# Side-chain substitutions in a minibinder for a Bradyrhizobium GFA family protein

A loop phenylalanine, flanked by an arginine and a proline, marks the site on this target, a GFA family protein from an unclassified Bradyrhizobium. The starting design, an 89-residue minibinder, faced that loop and the neighboring strands with its first two helices.

Target sequence: MNDGGKSEELHEGGCLCGAVRFRTVGAPIKVTVCHCPLCQRTSGSAFTVELIFLRKAVGFEGAPSSTYTYRSPDHGRLLHYNFCPTCGTRLGVTLERFPTLQIIYAGVYDDPSWVKPDSHIFTRSAAAWTLLPEDVDCFSANMMDEQGNPQKPLARKVW

Starting binder: MKLNEEELKEKMEEMRRKFDDLYMEVRMFGPYFKNPKEKIIEMIELLLEDFSEEDKEVFKIVVEEVDKEDGGNDPLKKELIKLIKEVLN

A model of the two together, with the target as the first chain:
Amino acid sequence: MNDGGKSEELHEGGCLCGAVRFRTVGAPIKVTVCHCPLCQRTSGSAFTVELIFLRKAVGFEGAPSSTYTYRSPDHGRLLHYNFCPTCGTRLGVTLERFPTLQIIYAGVYDDPSWVKPDSHIFTRSAAAWTLLPEDVDCFSANMMDEQGNPQKPLARKVW
Amino acid sequence: MKLNEEELKEKMEEMRRKFDDLYMEVRMFGPYFKNPKEKIIEMIELLLEDFSEEDKEVFKIVVEEVDKEDGGNDPLKKELIKLIKEVLN
Repeated sequence: MNDGGKSEELHEGGCLCGAVRFRTVGAPIKVTVCHCPLCQRTSGSAFTVELIFLRKAVGFEGAPSSTYTYRSPDHGRLLHYNFCPTCGTRLGVTLERFPTLQIIYAGVYDDPSWVKPDSHIFTRSAAAWTLLPEDVDCFSANMMDEQGNPQKPLARKVW
Repeated sequence: MKLNEEELKEKMEEMRRKFDDLYMEVRMFGPYFKNPKEKIIEMIELLLEDFSEEDKEVFKIVVEEVDKEDGGNDPLKKELIKLIKEVLN
């Protein structure tokens, strides 16, 4: 832990059965709601709520998680889904494309009430019954294009 | 461990991909860091944790090649290269 003169918040979580535990230090870089078809399929839900951390900010404890590796057809790069091998709870994902990051899913924190999404992505795939917020940026696809250039969020409607 | 010509080419392509991925991470997430320089150094250190000494040697070569390619037109890439060299030395 870096003792740089600021207190850092600590949040804990784990899988349903308690075998795999984790903790996170400090605020996430981003909290993104992803509506893409892959996130829908892998969660069995309309979207995932993803807290993005540098891997050093995430400490896993207890039994080791298992990994399911999937190759994205969009760009051929690997995603490594972390899950509890005992109870199946999905904890997060790491990405070959972003090698220093760890994503943690909001729902596996012991108390997720502090989690505040700051963006929605791949809203073009959002379920028709999902209400998108008006107070954060929503993107039809990703926040950045393939070259890392910012994409424009959807216009905020005042209808 | 010594690399023949084909193995060196493959390793250089691998290391170039790792540089490009790191650059993209910094470009996409850097604006959200409170202390960007410190966090970028942390990202470099995380990347290097899994590198063998051979990986580091080849990575240094790749970083020098990228540095020459840039021509100075990408300030973010230039700063990243500077920081990588500092961490590797």

All structures and outcomes here were computed from predictions of the interface, and none was measured. Each variant was compared with its parent, the best design up to that point. Substitutions always refer to the binder.

## Glu25 to Tyr

Glu25 to Tyr came out far behind in the prediction. In helix 1, the glutamate had packed against target Phe98, Pro99 and Thr100, hydrogen bonding to the threonine's backbone and side chain. The variant could not be placed reliably, perhaps because a bulky ring could not reproduce that polar fit.

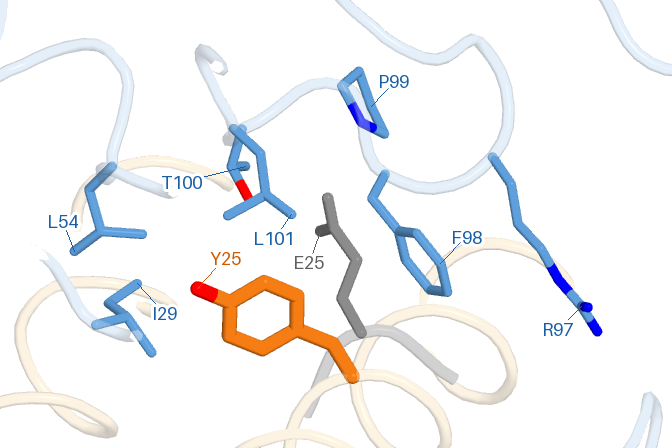
Glu25 to Tyr near target Phe98, Pro99 and Thr100, with the old side chain gray, the new one orange and the target's residues blue. Only one of the repeated predictions is pictured each time, with dashes for its possible hydrogen bonds; only those that persist from model to model count as bonds in the text.

## Tyr32 to Lys

The calculation disfavored Tyr32 to Lys. The helix 1 tyrosine had rested against target Lys30. Lysine kept that contact and reached target Ile29, but brought two positive charges together, a likely cost.

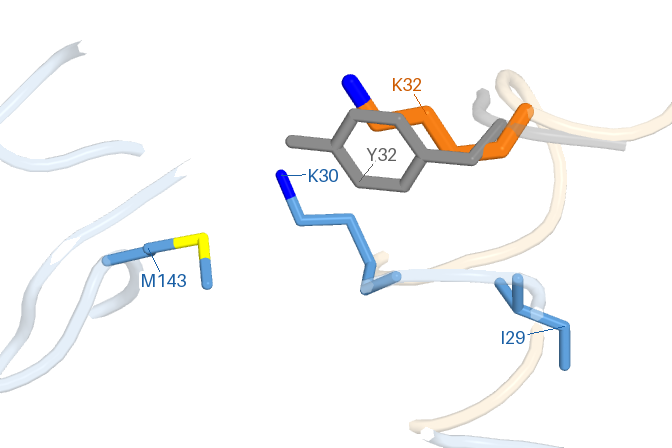
Tyr32 to Lys beside target Ile29 and Lys30.

## Glu25 to Gln and Phe33 to Trp

Glu25 to Gln with Phe33 to Trp scored below the parent. Glutamine kept a hydrogen bond to target Thr100 but lost the one to its backbone, along with packing on Pro99. In the binder's loop, tryptophan met target Ile29 as phenylalanine had. The thinner contacts at position 25 may explain the drop, although neither substitution was tested alone.

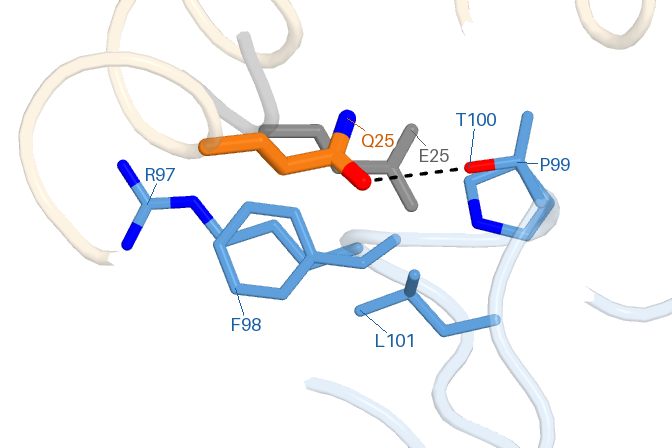
Glu25 to Gln near target Phe98, Pro99 and Thr100.

## Glu42 to Trp

Glu42 to Trp was predicted to be deleterious. Both side chains lay against target Leu54 and Lys56 from helix 2, so the larger ring found no new partner. Removing a negative charge near the lysine may have hurt.

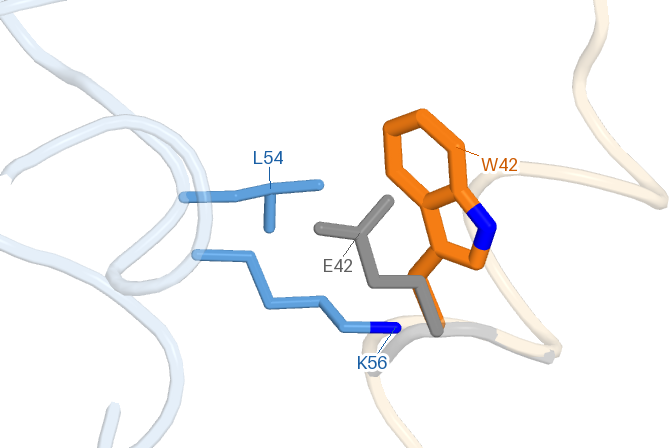
Glu42 to Trp beside target Leu54 and Lys56.

## Phe29 to Gln

Phe29 to Gln was predicted to be neutral. The helix 1 ring had occupied a hydrophobic patch of target Ile29, Ile52, Phe98 and Leu101. Glutamine gave up that packing but hydrogen bonded to target Lys30, while binder Asp21 gained a salt bridge to target Arg97. These gains may have offset the loss, but the parent was retained.

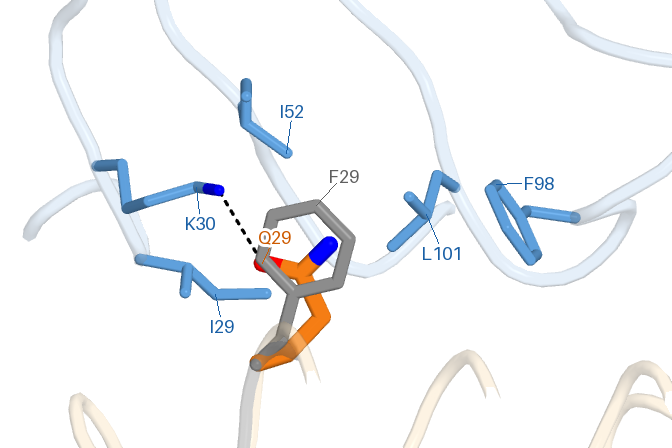
Phe29 to Gln among target Ile29, Lys30, Ile52, Phe98 and Leu101.

## Asp21 to Tyr and Arg27 to Asp

Together, Asp21 to Tyr and Arg27 to Asp scored far below the parent. In helix 1, Asp21 had formed a salt bridge with target Arg77, and Arg27 had hydrogen bonded to target Asn149 and the backbone of Gln147 and Gly148. No dependable binding arrangement emerged, and either substitution could have been responsible.

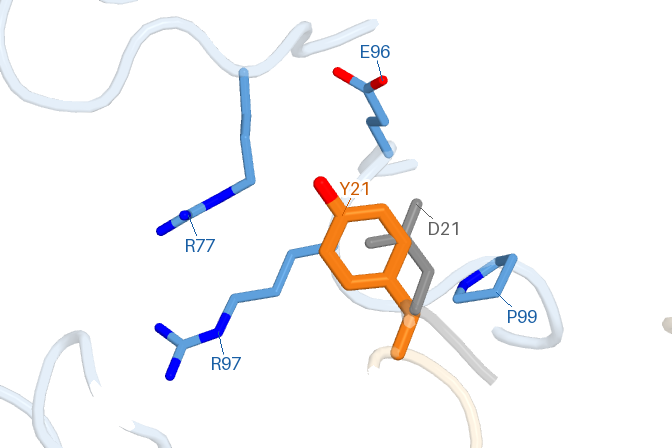
Asp21 to Tyr near target Arg77 and Arg97.

## Glu25 to Lys

Glu25 to Lys was strongly disfavored by the calculation, and the complex had no reliable geometry. Lysine reverses the charge and cannot accept hydrogen bonds, so it probably could not replace the glutamate's links to target Thr100.

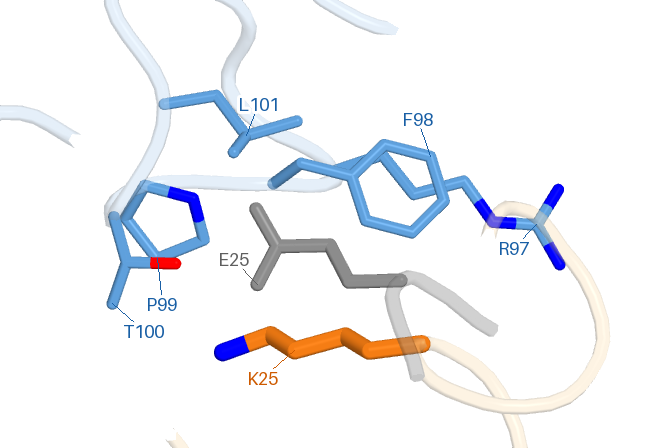
Glu25 to Lys near target Phe98, Pro99 and Thr100.

## Lys39 to Thr

Lys39 to Thr came out ahead in the prediction and was carried forward. Either residue at this helix 2 position only grazed target Leu54. Binder Leu46 gained packing on target Arg55, but other contacts were lost, leaving no clear explanation for the improvement.

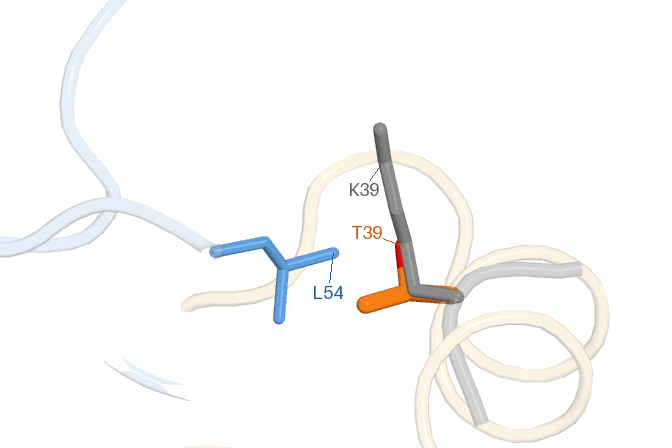
Lys39 to Thr near target Leu54.

## Phe29 to Leu and Tyr32 to Ser

Phe29 to Leu with Tyr32 to Ser was predicted to be strongly deleterious. Leucine kept target Ile29 and made a backbone hydrogen bond to Lys30, but missed Ile52, Phe98 and Leu101. Serine hardly reached target Lys30. Shrinking both neighboring rings plausibly left this end of helix 1 poorly supported.

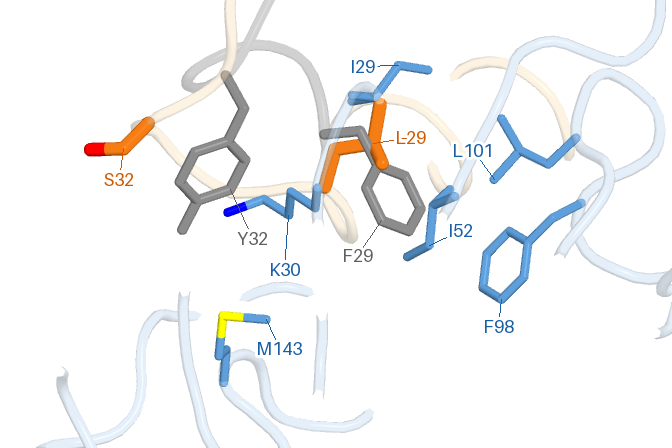
Phe29 to Leu and Tyr32 to Ser near target Ile29, Lys30, Ile52 and Phe98.

## Asp21 to Asn and Leu22 to Phe

The calculation favored Asp21 to Asn with Leu22 to Phe, and the variant became the parent. Asparagine, whose amide both donates and accepts hydrogen bonds, traded the salt bridge with target Arg77 for bonds to Arg97 and the Glu96 backbone. Phenylalanine packed on target Pro99 and Thr100, where leucine had made no lasting contact. Either or both could account for the gain.

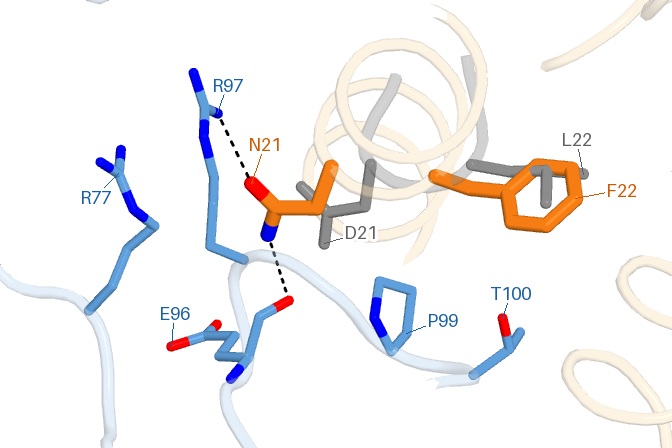
Asp21 to Asn and Leu22 to Phe near target Arg77, Glu96, Arg97, Pro99 and Thr100.

## Met24 to Tyr and Val87 to Phe

Met24 to Tyr with Val87 to Phe scored above the parent and replaced it. The helix 1 methionine had touched target Arg97 and Gly148. Tyrosine added packing on target Phe98, Met144 and Glu146, and hydrogen bonded to the backbone of Met144 and Asp145, thus bridging two loops. Position 87, in helix 4, stayed clear of the target, so tyrosine was the likelier contributor, though it was not tested separately.

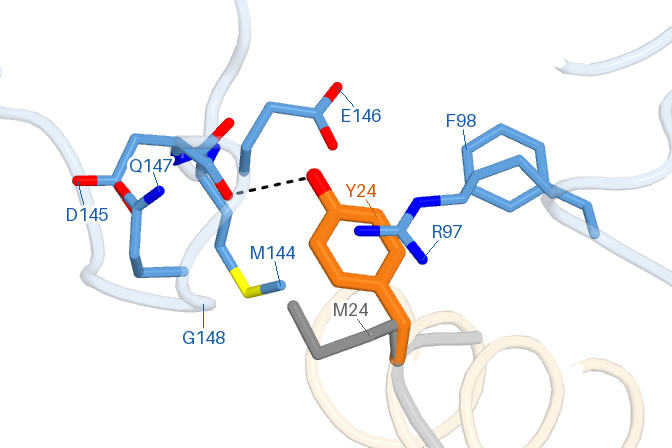
Met24 to Tyr among target Arg97, Phe98, Met144, Asp145 and Gly148.

## Phe22 to Tyr

Phe22 to Tyr came out level in the prediction and was not kept. Tyrosine only brushed target Pro99, whereas phenylalanine had packed on Pro99 and Thr100. That close packing was apparently dispensable.

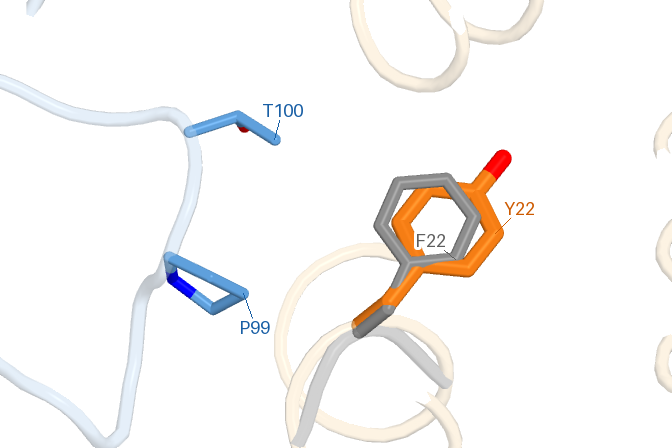
Phe22 to Tyr beside target Pro99 and Thr100.

## Phe22 to Val and Thr39 to Trp

Phe22 to Val with Thr39 to Trp fell far behind in the prediction. Valine scarcely reached target Pro99. Tryptophan packed on target Leu54, while binder Met43 lost that contact and Leu47 lost target Pro99. Since tyrosine had shed similar packing at position 22 without penalty, the bulky tryptophan may have disturbed helix 2, though valine's small size could also have mattered.

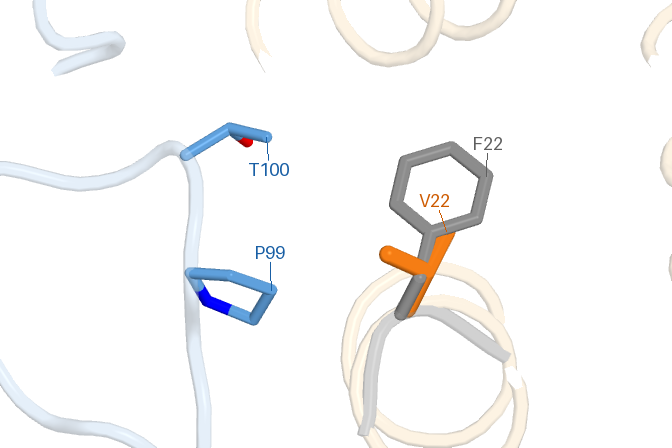
Phe22 to Val beside target Pro99 and Thr100.

## Phe29 to Ile and Met43 to Phe

Phe29 to Ile with Met43 to Phe was heavily disfavored by the calculation. Isoleucine lost target Lys30 and Ile52, while the new helix 2 ring met target Leu54 and Thr100 just as methionine had. Binder Tyr24 also lost its packing and hydrogen bond with target Met144, suggesting a shift in helix 1.

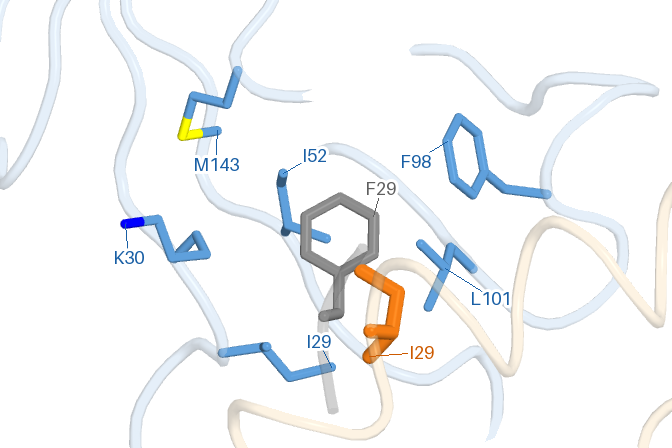
Phe29 to Ile among target Ile29, Lys30, Ile52, Phe98 and Leu101.

## Phe29 to Ile and Glu42 to Leu

Phe29 to Ile with Glu42 to Leu scored well below the parent. Isoleucine retained only target Ile29, position 42 moved from target Lys56 to Leu54, and binder Tyr24 again lost target Met144. The repeated pattern suggested that a branched side chain suited position 29 poorly, but isoleucine was never tried alone.

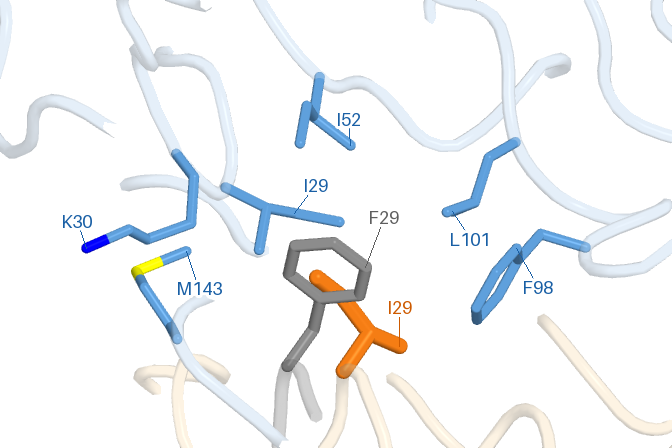
Phe29 to Ile near target Ile29, Ile52 and Phe98.

## Phe33 to Trp and Leu47 to Phe

The pairing of Phe33 to Trp and Leu47 to Phe was predicted to be deleterious. Tryptophan added target Leu54 to its contact with Ile29, and position 47 in helix 2 stayed on target Pro99. However, binder Asn21 lost target Pro99 and binder Met43 lost target Thr100, so the extra bulk may have displaced existing contacts.

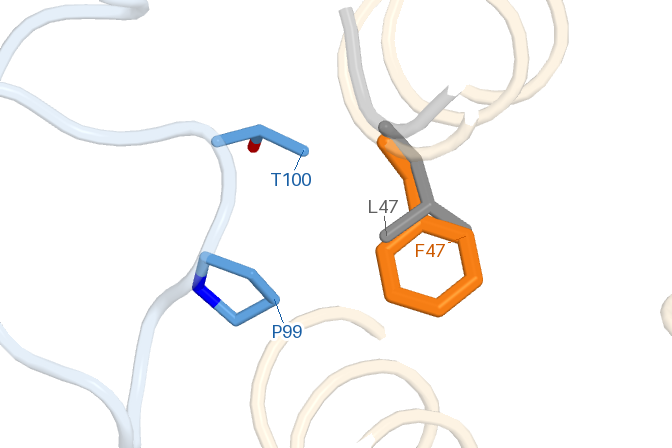
Leu47 to Phe beside target Pro99 and Thr100.

## Asn21 to Asp and Tyr24 to Ile

Asn21 to Asp with Tyr24 to Ile came out behind in the prediction. Aspartate formed salt bridges with target Arg77 and Arg97 but lost the bond to the Glu96 backbone. Isoleucine touched only target Gln147 and Gly148. The salt bridges apparently could not compensate for the lost packing and backbone hydrogen bonds.

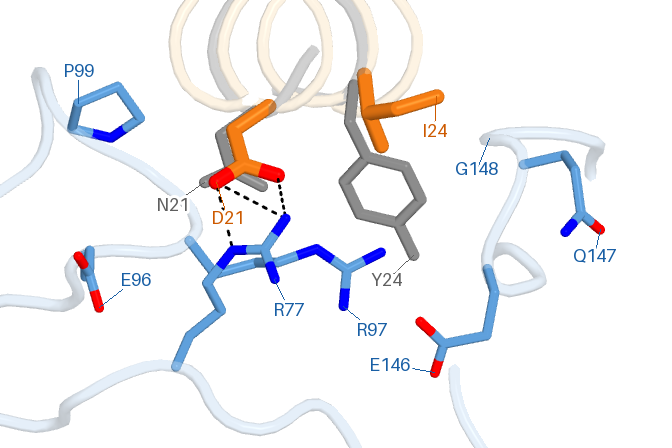
Asn21 to Asp and Tyr24 to Ile near target Arg77, Glu96, Arg97, Gln147 and Gly148.

## Arg27 to Gln

Arg27 to Gln scored about the same as the parent, which was retained. Glutamine still packed on target Met144 but lost the backbone hydrogen bond to Gly148. Neither that bond nor the positive charge seemed essential.

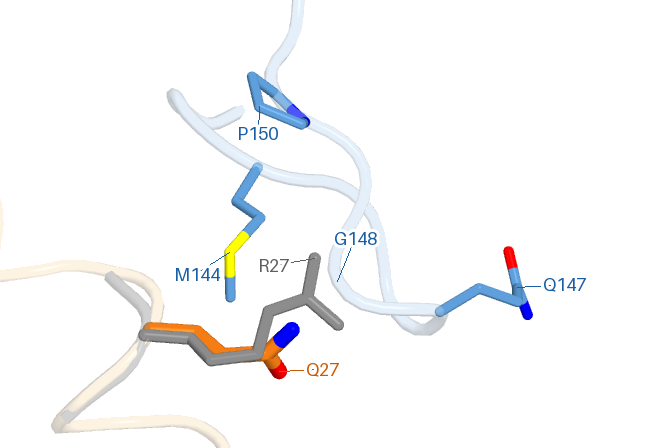
Arg27 to Gln near target Met144 and Gly148.

## The resulting design

The best design carried Asp21 to Asn, Leu22 to Phe, Met24 to Tyr, Lys39 to Thr and Val87 to Phe. It scored far above the start, with a confidently predicted interface.

Final binder: MKLNEEELKEKMEEMRRKFDNFYYEVRMFGPYFKNPKETIIEMIELLLEDFSEEDKEVFKIVVEEVDKEDGGNDPLKKELIKLIKEFLN

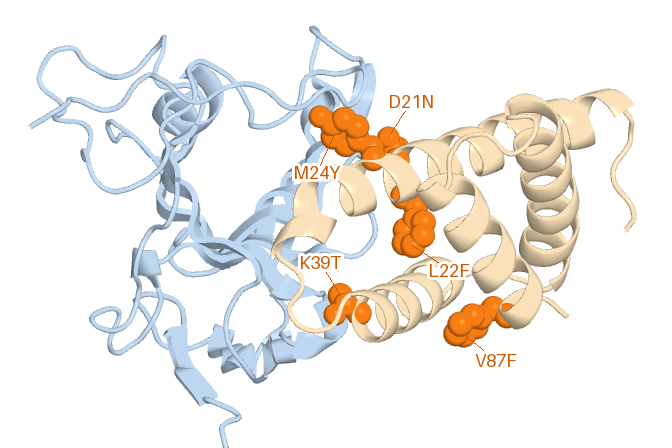
The final complex, with the target pale blue, the binder pale orange and the side chains that differ from the start as orange spheres.

## What the predictions favor at this site

The predictions favored a helix fitted closely to the target's Glu96 to Thr100 loop. Binder position 25 preferred glutamate, hydrogen bonded to target Thr100, and did very poorly with tyrosine or lysine. The best combination also had asparagine at 21 for the target's Glu96 backbone and Arg97, an aromatic ring at 22, and tyrosine at 24 reaching from target Phe98 to the backbone of Met144 and Asp145.

Phenylalanine at binder position 29 covered the hydrophobic patch around target Ile52. Glutamine was tolerated there, whereas every variant with leucine or isoleucine, each carrying a second substitution, fell far behind. Tyrosine at 32 suited target Lys30 better than another lysine did, and position 27 accepted arginine or glutamine.

Along helix 2, the calculation favored threonine over lysine at 39 and glutamate over tryptophan at 42, near target Lys56. Extra bulk is best avoided on this side of the interface, since every variant with a larger aromatic side chain at binder position 33, 39, 42, 43 or 47 scored below its parent, although most of these were paired substitutions.